# Side-chain swaps in a minibinder against a bacterial DUF1905 domain-containing protein

Target sequence: MLELGFEAEVIYWRGPAPFFYAPVPAEHAGDIRRVSKLVSYGWGMIPVTATIGGVAFYTALFPKDDTYLLPLKADVRRKSNVTVGDVISIEMKIQSARA

Starting binder sequence: DNEFDKVFDAAMTIMDNEEKFKDDKEFRKLAKKYKKLFKKFMKLLRKNAFKDDKEERKMIKELMKIGKKAKKVIKKLKKENQ

Modelled complex:
């Protein structure tokens, strides 16, 4: 449905449950928002398949700060050797499994 | 960190199976409860509006509890449909 590639700097939230993510560049937010109406199913997040350094993973985007955040799970970070502050290249697909 | 990954994974699992198993009473109750709490959790996370670390940890623990139960029910339902 929607495919895109971008670079992002890995950032970290220092809450009681620390969380790592890659912000999607603002230039893509409009396209993602339009597609989100078709794929979010009332959850407020958007299922995606992403690839970083040859490591493919399934997760979901969530909205923040007028764009979307791509969560980076611990196993993905370990396999792709990614840490906070790294600038990484991401390939991403948004498609509905239901529609 | 690992706890949040589990919360997010459970949300994805429930979302992916929600339509398929919506008529199962046990799954429907767990999925509805999880979805409501998860949406509240994500709203607080997006707005950086958790009252304190204790509130966030409490919500994560409850989400993990419900999510674990829901994943077990999904696994059972998938076996029944084989």
């Amino acid at each position: 449905m929607l495919e895109l590639g971008f670079e992002a700097e890995v950032i970290y939230w220092r809450g009681p449950a620390p969380f790592f993510y890659a912000p999607v560049p603002a230039e893509h937010a409009g396209d993602i928002r339009r597609v989100s109406k078709l794929v979010s199913y009332g959850w407020g997040m958007i299922p995606v398949t992403a690839t970083i350094g040859g490591v493919a993973f399934y997760t979901a985007l969530f909205p923040k700060d007028d764009t979307y955040l791509l969560p980076l799970k611990a196993d993905v970070r370990r396999k792709s050797n990614v840490t906070v502050g790294d600038v990484i290249s991401i390939e991403m697909k948004i498609q509905s499994a239901r529609a | 960190d690992n706890e949040f990954d589990k919360v997010f994974d459970a949300a994805m699992t429930i979302m992916d199976n929600e339509e398929k198993f919506k008529d199962d009473k046990e799954f429907r109750k767990l999925a509805k409860k999880y979805k409501k709490l998860f949406k509240k959790f994500m709203k607080l996370l997006r707005k950086n509006a958790f009252k304190d670390d204790k509130e966030e940890r409490k919500m994560i623990k409850e989400l993990m509890k419900i999510g674990k139960k829901a994943k077990k029910v999904i696994k059972k339902l998938k076996k029944e449909n084989q």

All structures and outcomes below were computed rather than measured, and real binding may differ.

## The surface around target Trp43 and Tyr58

In trial 1, the E18M/F38L/K39Y variant was predicted to bind the target worse than the starting design. In binder helix 1, Glu18 had hydrogen-bonded to target Trp43 and formed a salt bridge with target Arg98, whereas methionine only rested against the tryptophan. In helix 2, Leu38 kept the phenylalanine's partners, but Tyr39 lost the lysine's hydrogen bond to the target Gly42 backbone. The missing polar contacts may explain the decline, although no swap was isolated.

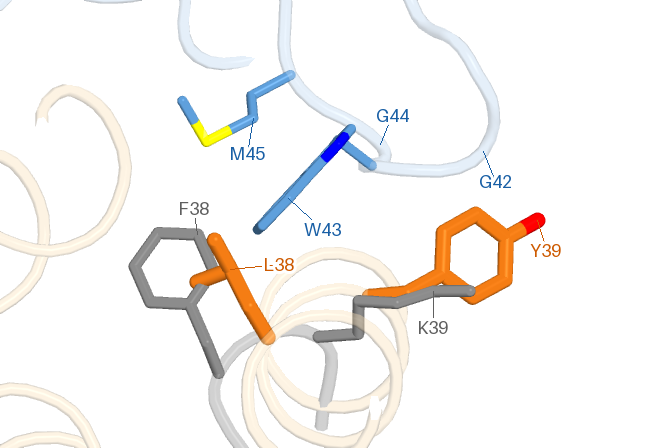
F38L and K39Y beside target Gly42, Trp43, Gly44 and Met45, with old side chains in gray, new ones in orange and target residues in blue. Only one of the repeated predictions is pictured each time, with dashes for its possible hydrogen bonds; the description keeps to bonds found in a majority of the models.

Trial 2, D16H/E19M/Y34R, was a heavy loss for predicted binding. Binder Asp16 had hydrogen-bonded to target Tyr58, while binder Glu19 and Tyr34 had lain against target Arg98 and Trp43, respectively. The variant could not be placed reliably on the target, leaving its contacts unknown, and the starting design was kept.

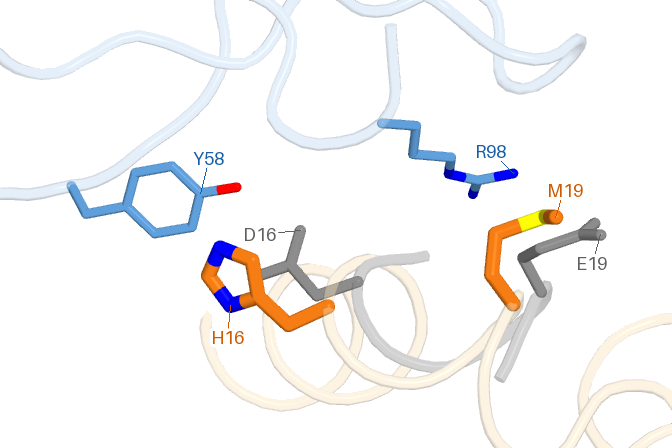
D16H and E19M near target Tyr58 and Arg98, with the variant laid onto the earlier design's pose.

Against the running best, M12L (trial 3) won on predicted binding by a wide margin and was carried forward. Met12, in binder helix 1, had reached target Met45, Pro47, Tyr58, Thr59 and Ala60. Leucine gave up the proline and alanine, while binder Ile60 gained contact with target Ala17. A shorter, less flexible hydrophobic side chain may seat the helix better, but the contacts alone did not explain so large a gain.

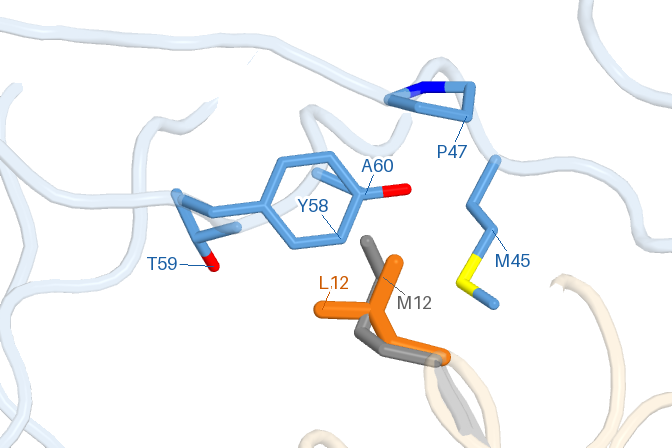
M12L among target Met45, Pro47, Tyr58, Thr59 and Ala60.

## The binder's first helix and its surroundings

The F4M/M15Q/R46E variant of trial 4 was predicted to bind worse than the running best. Binder position 4 kept target Phe19 but exchanged target Phe62 for Ala17. Binder Gln15 preserved the methionine's packing, with a hydrogen bond to the target Ser40 backbone replacing one to target Arg98. Binder position 46 moved from target Pro63 to Lys64. The cost could not be assigned to any one swap.

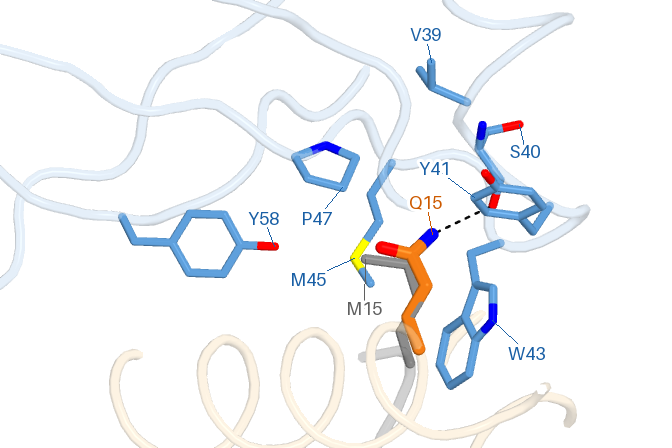
M15Q near target Ser40, Trp43, Met45 and Pro47.

Trial 5, E3R, was a large setback for predicted binding. Binder Glu3 had only grazed target Pro16, and arginine found no stable partner. Elsewhere, binder Phe4, Asp53 and Ile60 lost target Phe62, Pro16 and Ala17, respectively. Acidic residues generally stabilize the N-terminal end of a helix, so the charge reversal may have acted indirectly.

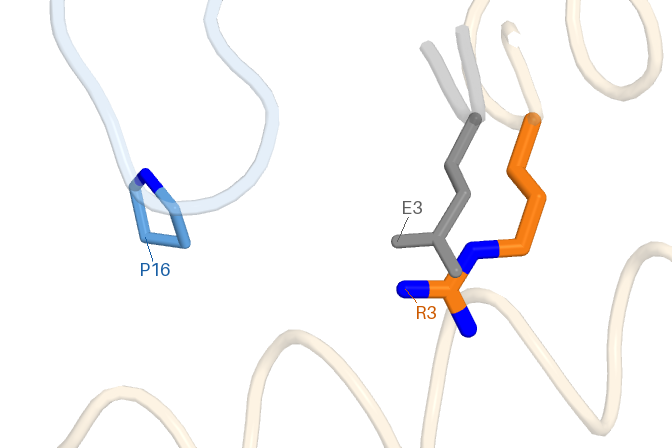
E3R beside target Pro16.

Against the running best, V7I/F8M/N48D (trial 6) came out ahead on predicted binding, and all three swaps were carried forward. Binder position 7 made no lasting target contact before or after. Binder Phe8 had touched target Met45, Ala60, Phe62 and Pro71, of which methionine kept only the alanine. In a binder loop, Asp48 turned the asparagine's hydrogen bond with target Lys64 into a salt bridge, despite the nearby negative charge of target Asp65. That pairing may have helped, as may new packing of binder Phe41 on target Ala17, but the contributions were not separated.

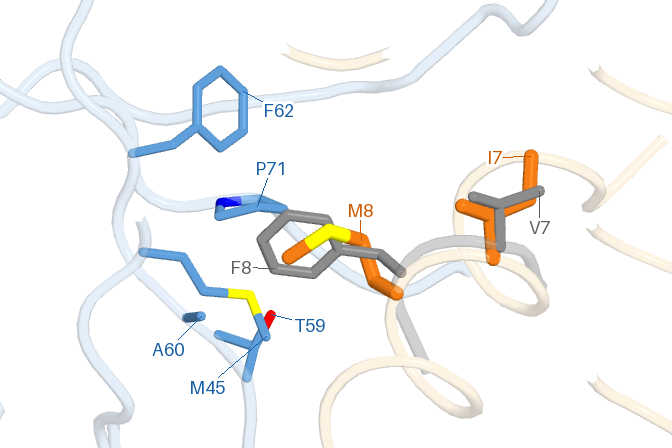
F8M and V7I with target Met45, Thr59, Ala60, Phe62 and Pro71.

In trial 7, the F4W/D16L/R46E variant was expected to bind far worse than the running best. Binder Trp4 gained hydrogen bonds to the target backbone at Ala17 and Ala60 but left target Phe19. Binder Leu16 lay against target Arg98, unable to make the aspartate's hydrogen bond to target Tyr58, while binder position 46 stayed on target Pro63. The new bonds apparently did not offset the losses.

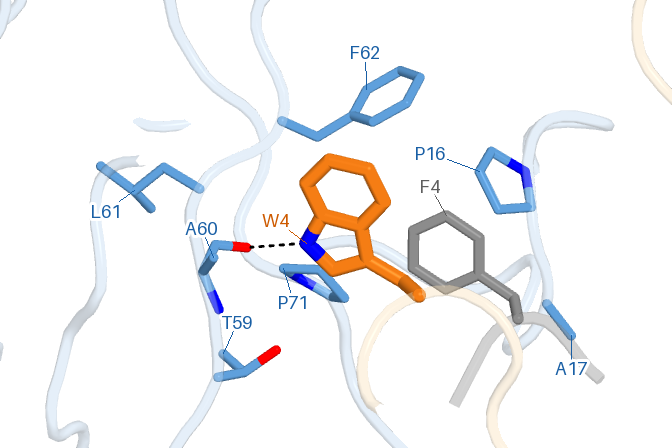
F4W among target Pro16, Ala17, Ala60, Phe62 and Pro71.

Trial 8, L12Y/F41Y/D48E, was a severe loss for modelled binding. The original binder residues had engaged the target's Met45 and Tyr58 patch, Ala17 and Lys64, respectively. No dependable arrangement emerged for the variant, so crowding by the bulkier binder Tyr12 remained only a conjecture.

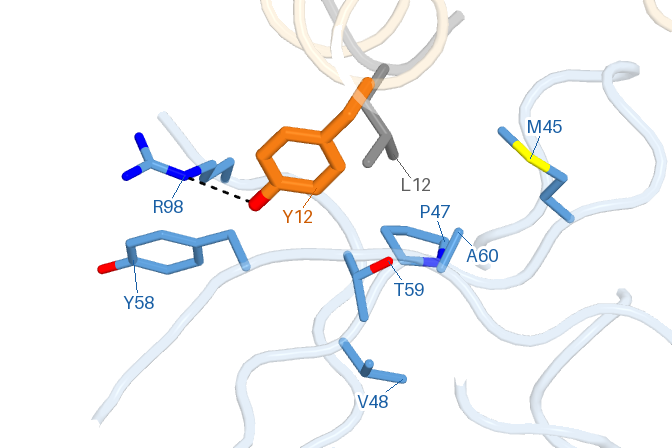
L12Y with target Met45, Pro47, Tyr58, Thr59 and Ala60.

## The face formed by the first and second helices

Against the running best, K39V (trial 9) lost badly on predicted binding. Valine leaned on target Trp43, but its short, nonpolar side chain could not replace the hydrogen bond from binder Lys39 to the target Gly42 backbone. Binder Phe4 also lost target Ala17 and Phe62, suggesting that the lysine helped orient the whole binder.

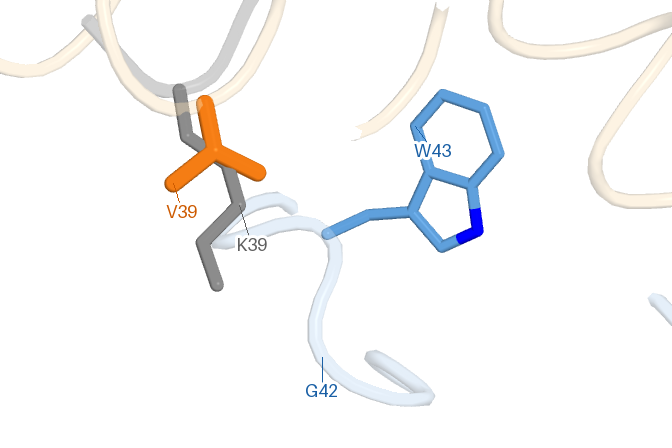
K39V beside target Gly42 and Trp43.

The A11M/M15W/D48G variant of trial 10 was predicted to bind much worse than the running best. Binder Met11 kept the alanine's partners, target Trp43 and Met45. Binder Trp15 gained target Ser40 but lost Met45 and Ala97, and binder Gly48 gave up the salt bridge to target Lys64. The hydrogen bond from binder Glu18 to target Trp43 also disappeared, perhaps because of the added bulk nearby.

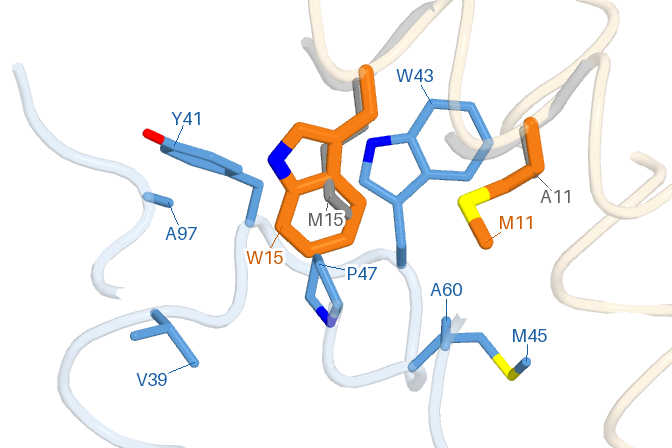
M15W and A11M near target Tyr41, Trp43, Met45 and Pro47.

Trial 11, F41L, was a loss for predicted binding. Phe41, in binder helix 2, had covered target Ala17, whereas leucine made no persistent contact, probably because it lacked the ring's reach. Nearby binder Leu45 also parted from target Phe62 and Lys64.

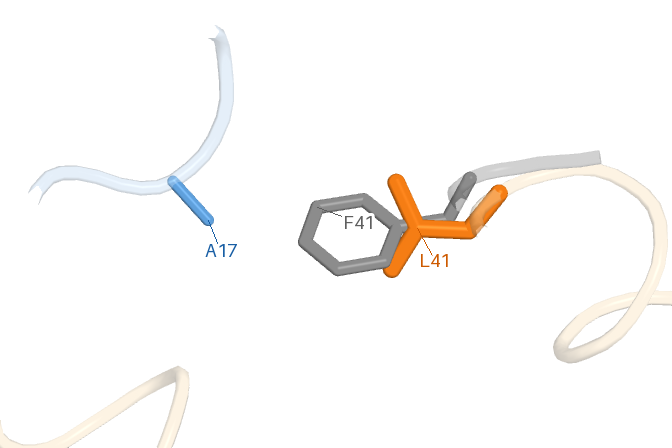
F41L beside target Ala17.

Against the running best, M8W/K39T/F41L (trial 12) fell far behind on predicted binding. Binder Trp8 spread across target Met45, Ala60, Phe62 and Pro71 and hydrogen-bonded to target Thr59 and the Ala60 backbone. However, binder Phe4 lost target Phe62 and Pro71, suggesting competition for that surface. Binder Thr39 traded the bond to target Gly42 for contact with Trp43, and binder Leu41 again missed target Ala17.

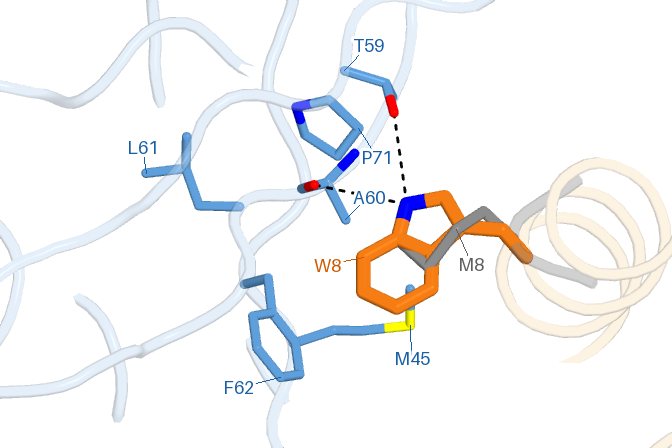
M8W among target Met45, Thr59, Ala60, Phe62 and Pro71.

## The two ends of the first helix

In trial 13, the D5I variant was computed to bind far worse than the running best. Binder Asp5 had sat against target Lys73 and hydrogen-bonded to the target Ala74 backbone. Isoleucine kept the lysine contact but lost that bond, and it touched target Phe19 while binder Phe4 lost both that residue and target Pro71. A polar anchor here may keep the helix in register.

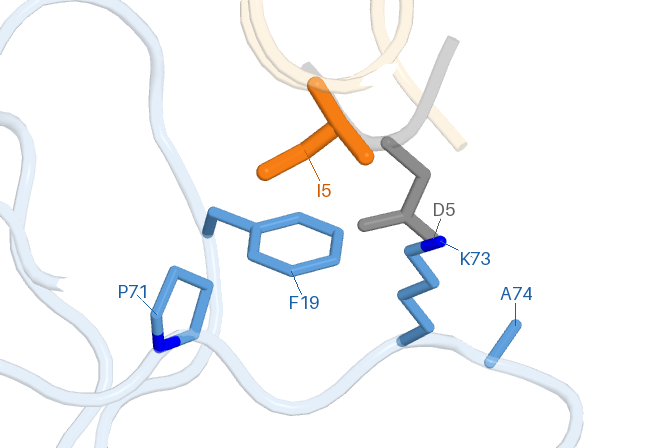
D5I with target Phe19, Pro71, Lys73 and Ala74.

Trial 14, M15R, was roughly neutral for predicted binding and was not carried forward. Like methionine, binder Arg15 lay along target Tyr41, Trp43, Met45 and Pro47. It lost target Ala97 but hydrogen-bonded to the target Val39 backbone. Its long aliphatic stem plausibly stood in for methionine.

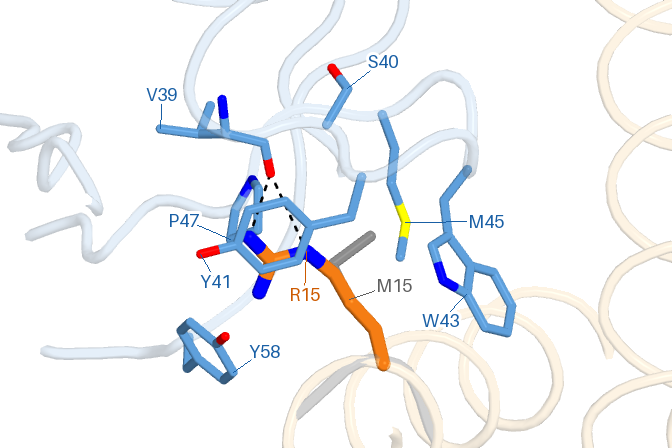
M15R near target Val39, Tyr41, Trp43, Met45 and Pro47.

Against the running best, E3Y/M8Q/M15R (trial 15) lost heavily on predicted binding. Binder Tyr3 gained contact with target Ala17 and a hydrogen bond to the target Pro16 backbone, but polar binder Gln8 only skimmed the surface around target Ala60. Binder Asp5 also lost target Lys73 and Ala74. Binder Arg15 again bonded to target Val39, and its neutrality alone pointed to the other swaps or their combination with it.

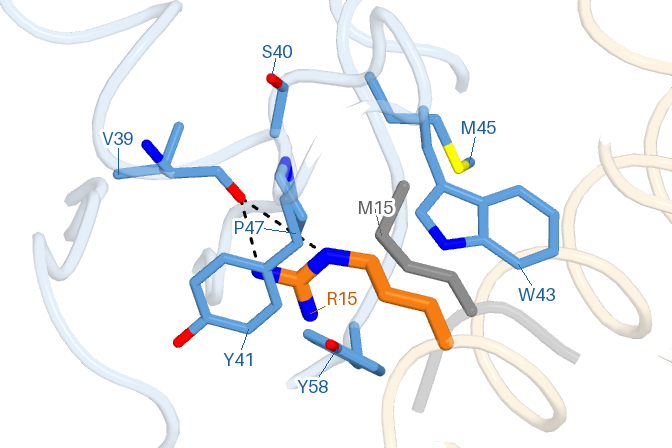
M15R in the trial 15 variant, with target Val39, Tyr41, Trp43 and Pro47.

The M15R/E19I/D48N variant of trial 16 was predicted to bind worse than the running best. Binder Ile19 settled against target Arg98, which glutamate had only brushed, but binder Arg15 now lay close to that same positive residue. Binder Asn48 lost the salt bridge to target Lys64. Either electrostatic change could have contributed.

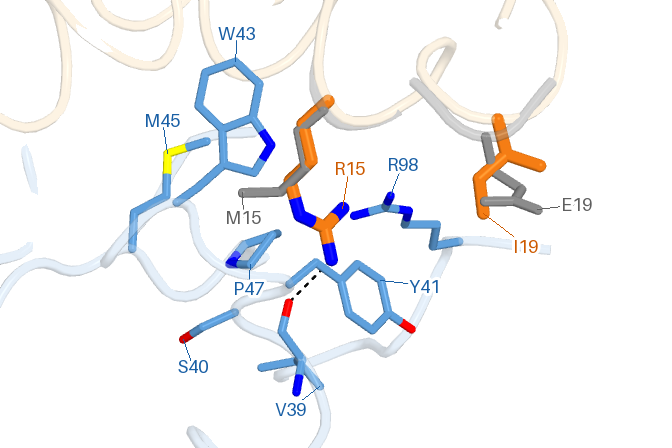
M15R and E19I near target Val39, Trp43, Pro47 and Arg98.

Trial 17, D16Y, was a large loss for predicted binding. Binder Asp16 had touched target Tyr58 and Ala97 and hydrogen-bonded to the former, whereas tyrosine rested on target Arg98. Binder Arg57 also lost its bond to the target Pro16 backbone. Together with the histidine and leucine variants, this single swap suggested that the site suits a small, acidic hydrogen-bond acceptor.

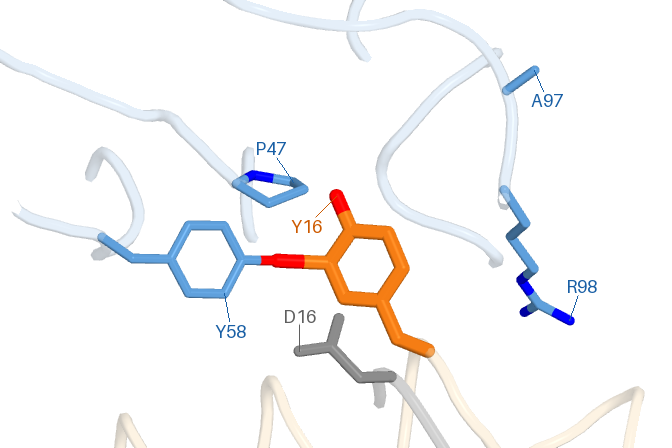
D16Y with target Pro47, Tyr58, Ala97 and Arg98.

## The interface as a whole

The best design came from trial 6 and carried V7I/F8M/M12L/N48D. It was predicted to bind far better than the starting design, with a confidently modelled interface.

Final binder sequence: DNEFDKIMDAALTIMDNEEKFKDDKEFRKLAKKYKKLFKKFMKLLRKDAFKDDKEERKMIKELMKIGKKAKKVIKKLKKENQ

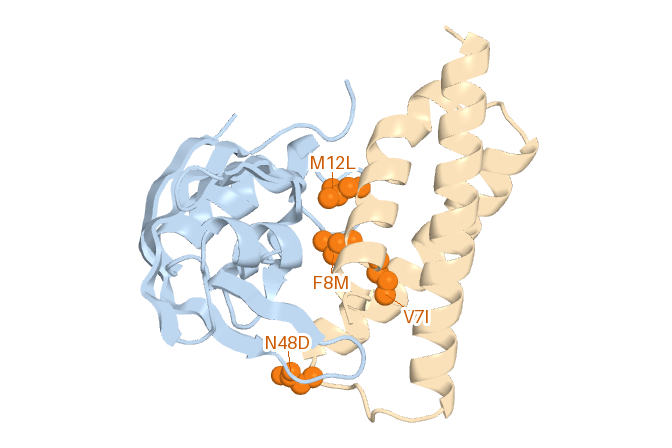
The final complex, with the target in pale blue, the binder in pale orange and side chains that differ from the start as orange spheres.

The predictions favored a hydrophobic binder face of moderate bulk. Leu12, the only swap isolated as a gain, met target Met45, Pro47, Tyr58 and Thr59. Binder Phe4 covered target Ala17, Phe19, Phe62 and Pro71, with binder Met8 alongside, and binder Phe41 supplied a ring that reached target Ala17. Binder Ala11, Ile14, Met15, Tyr34 and Phe38 surrounded target Trp43, and position 15 also tolerated arginine.

Around that face, the predictions favored specific polar contacts: binder Asp5 to the target Ala74 backbone, binder Asp16 to target Tyr58, and binder Lys39 to the target Gly42 backbone. Acidic binder residues at 18 and 48, facing target Arg98 and Lys64, were supported only by combined swaps. The predictions disfavored replacing these polar residues with hydrophobic or aromatic ones, reversing the charge at binder position 3 and, in the combinations tried, placing larger rings at binder positions 4, 8, 12 or 15.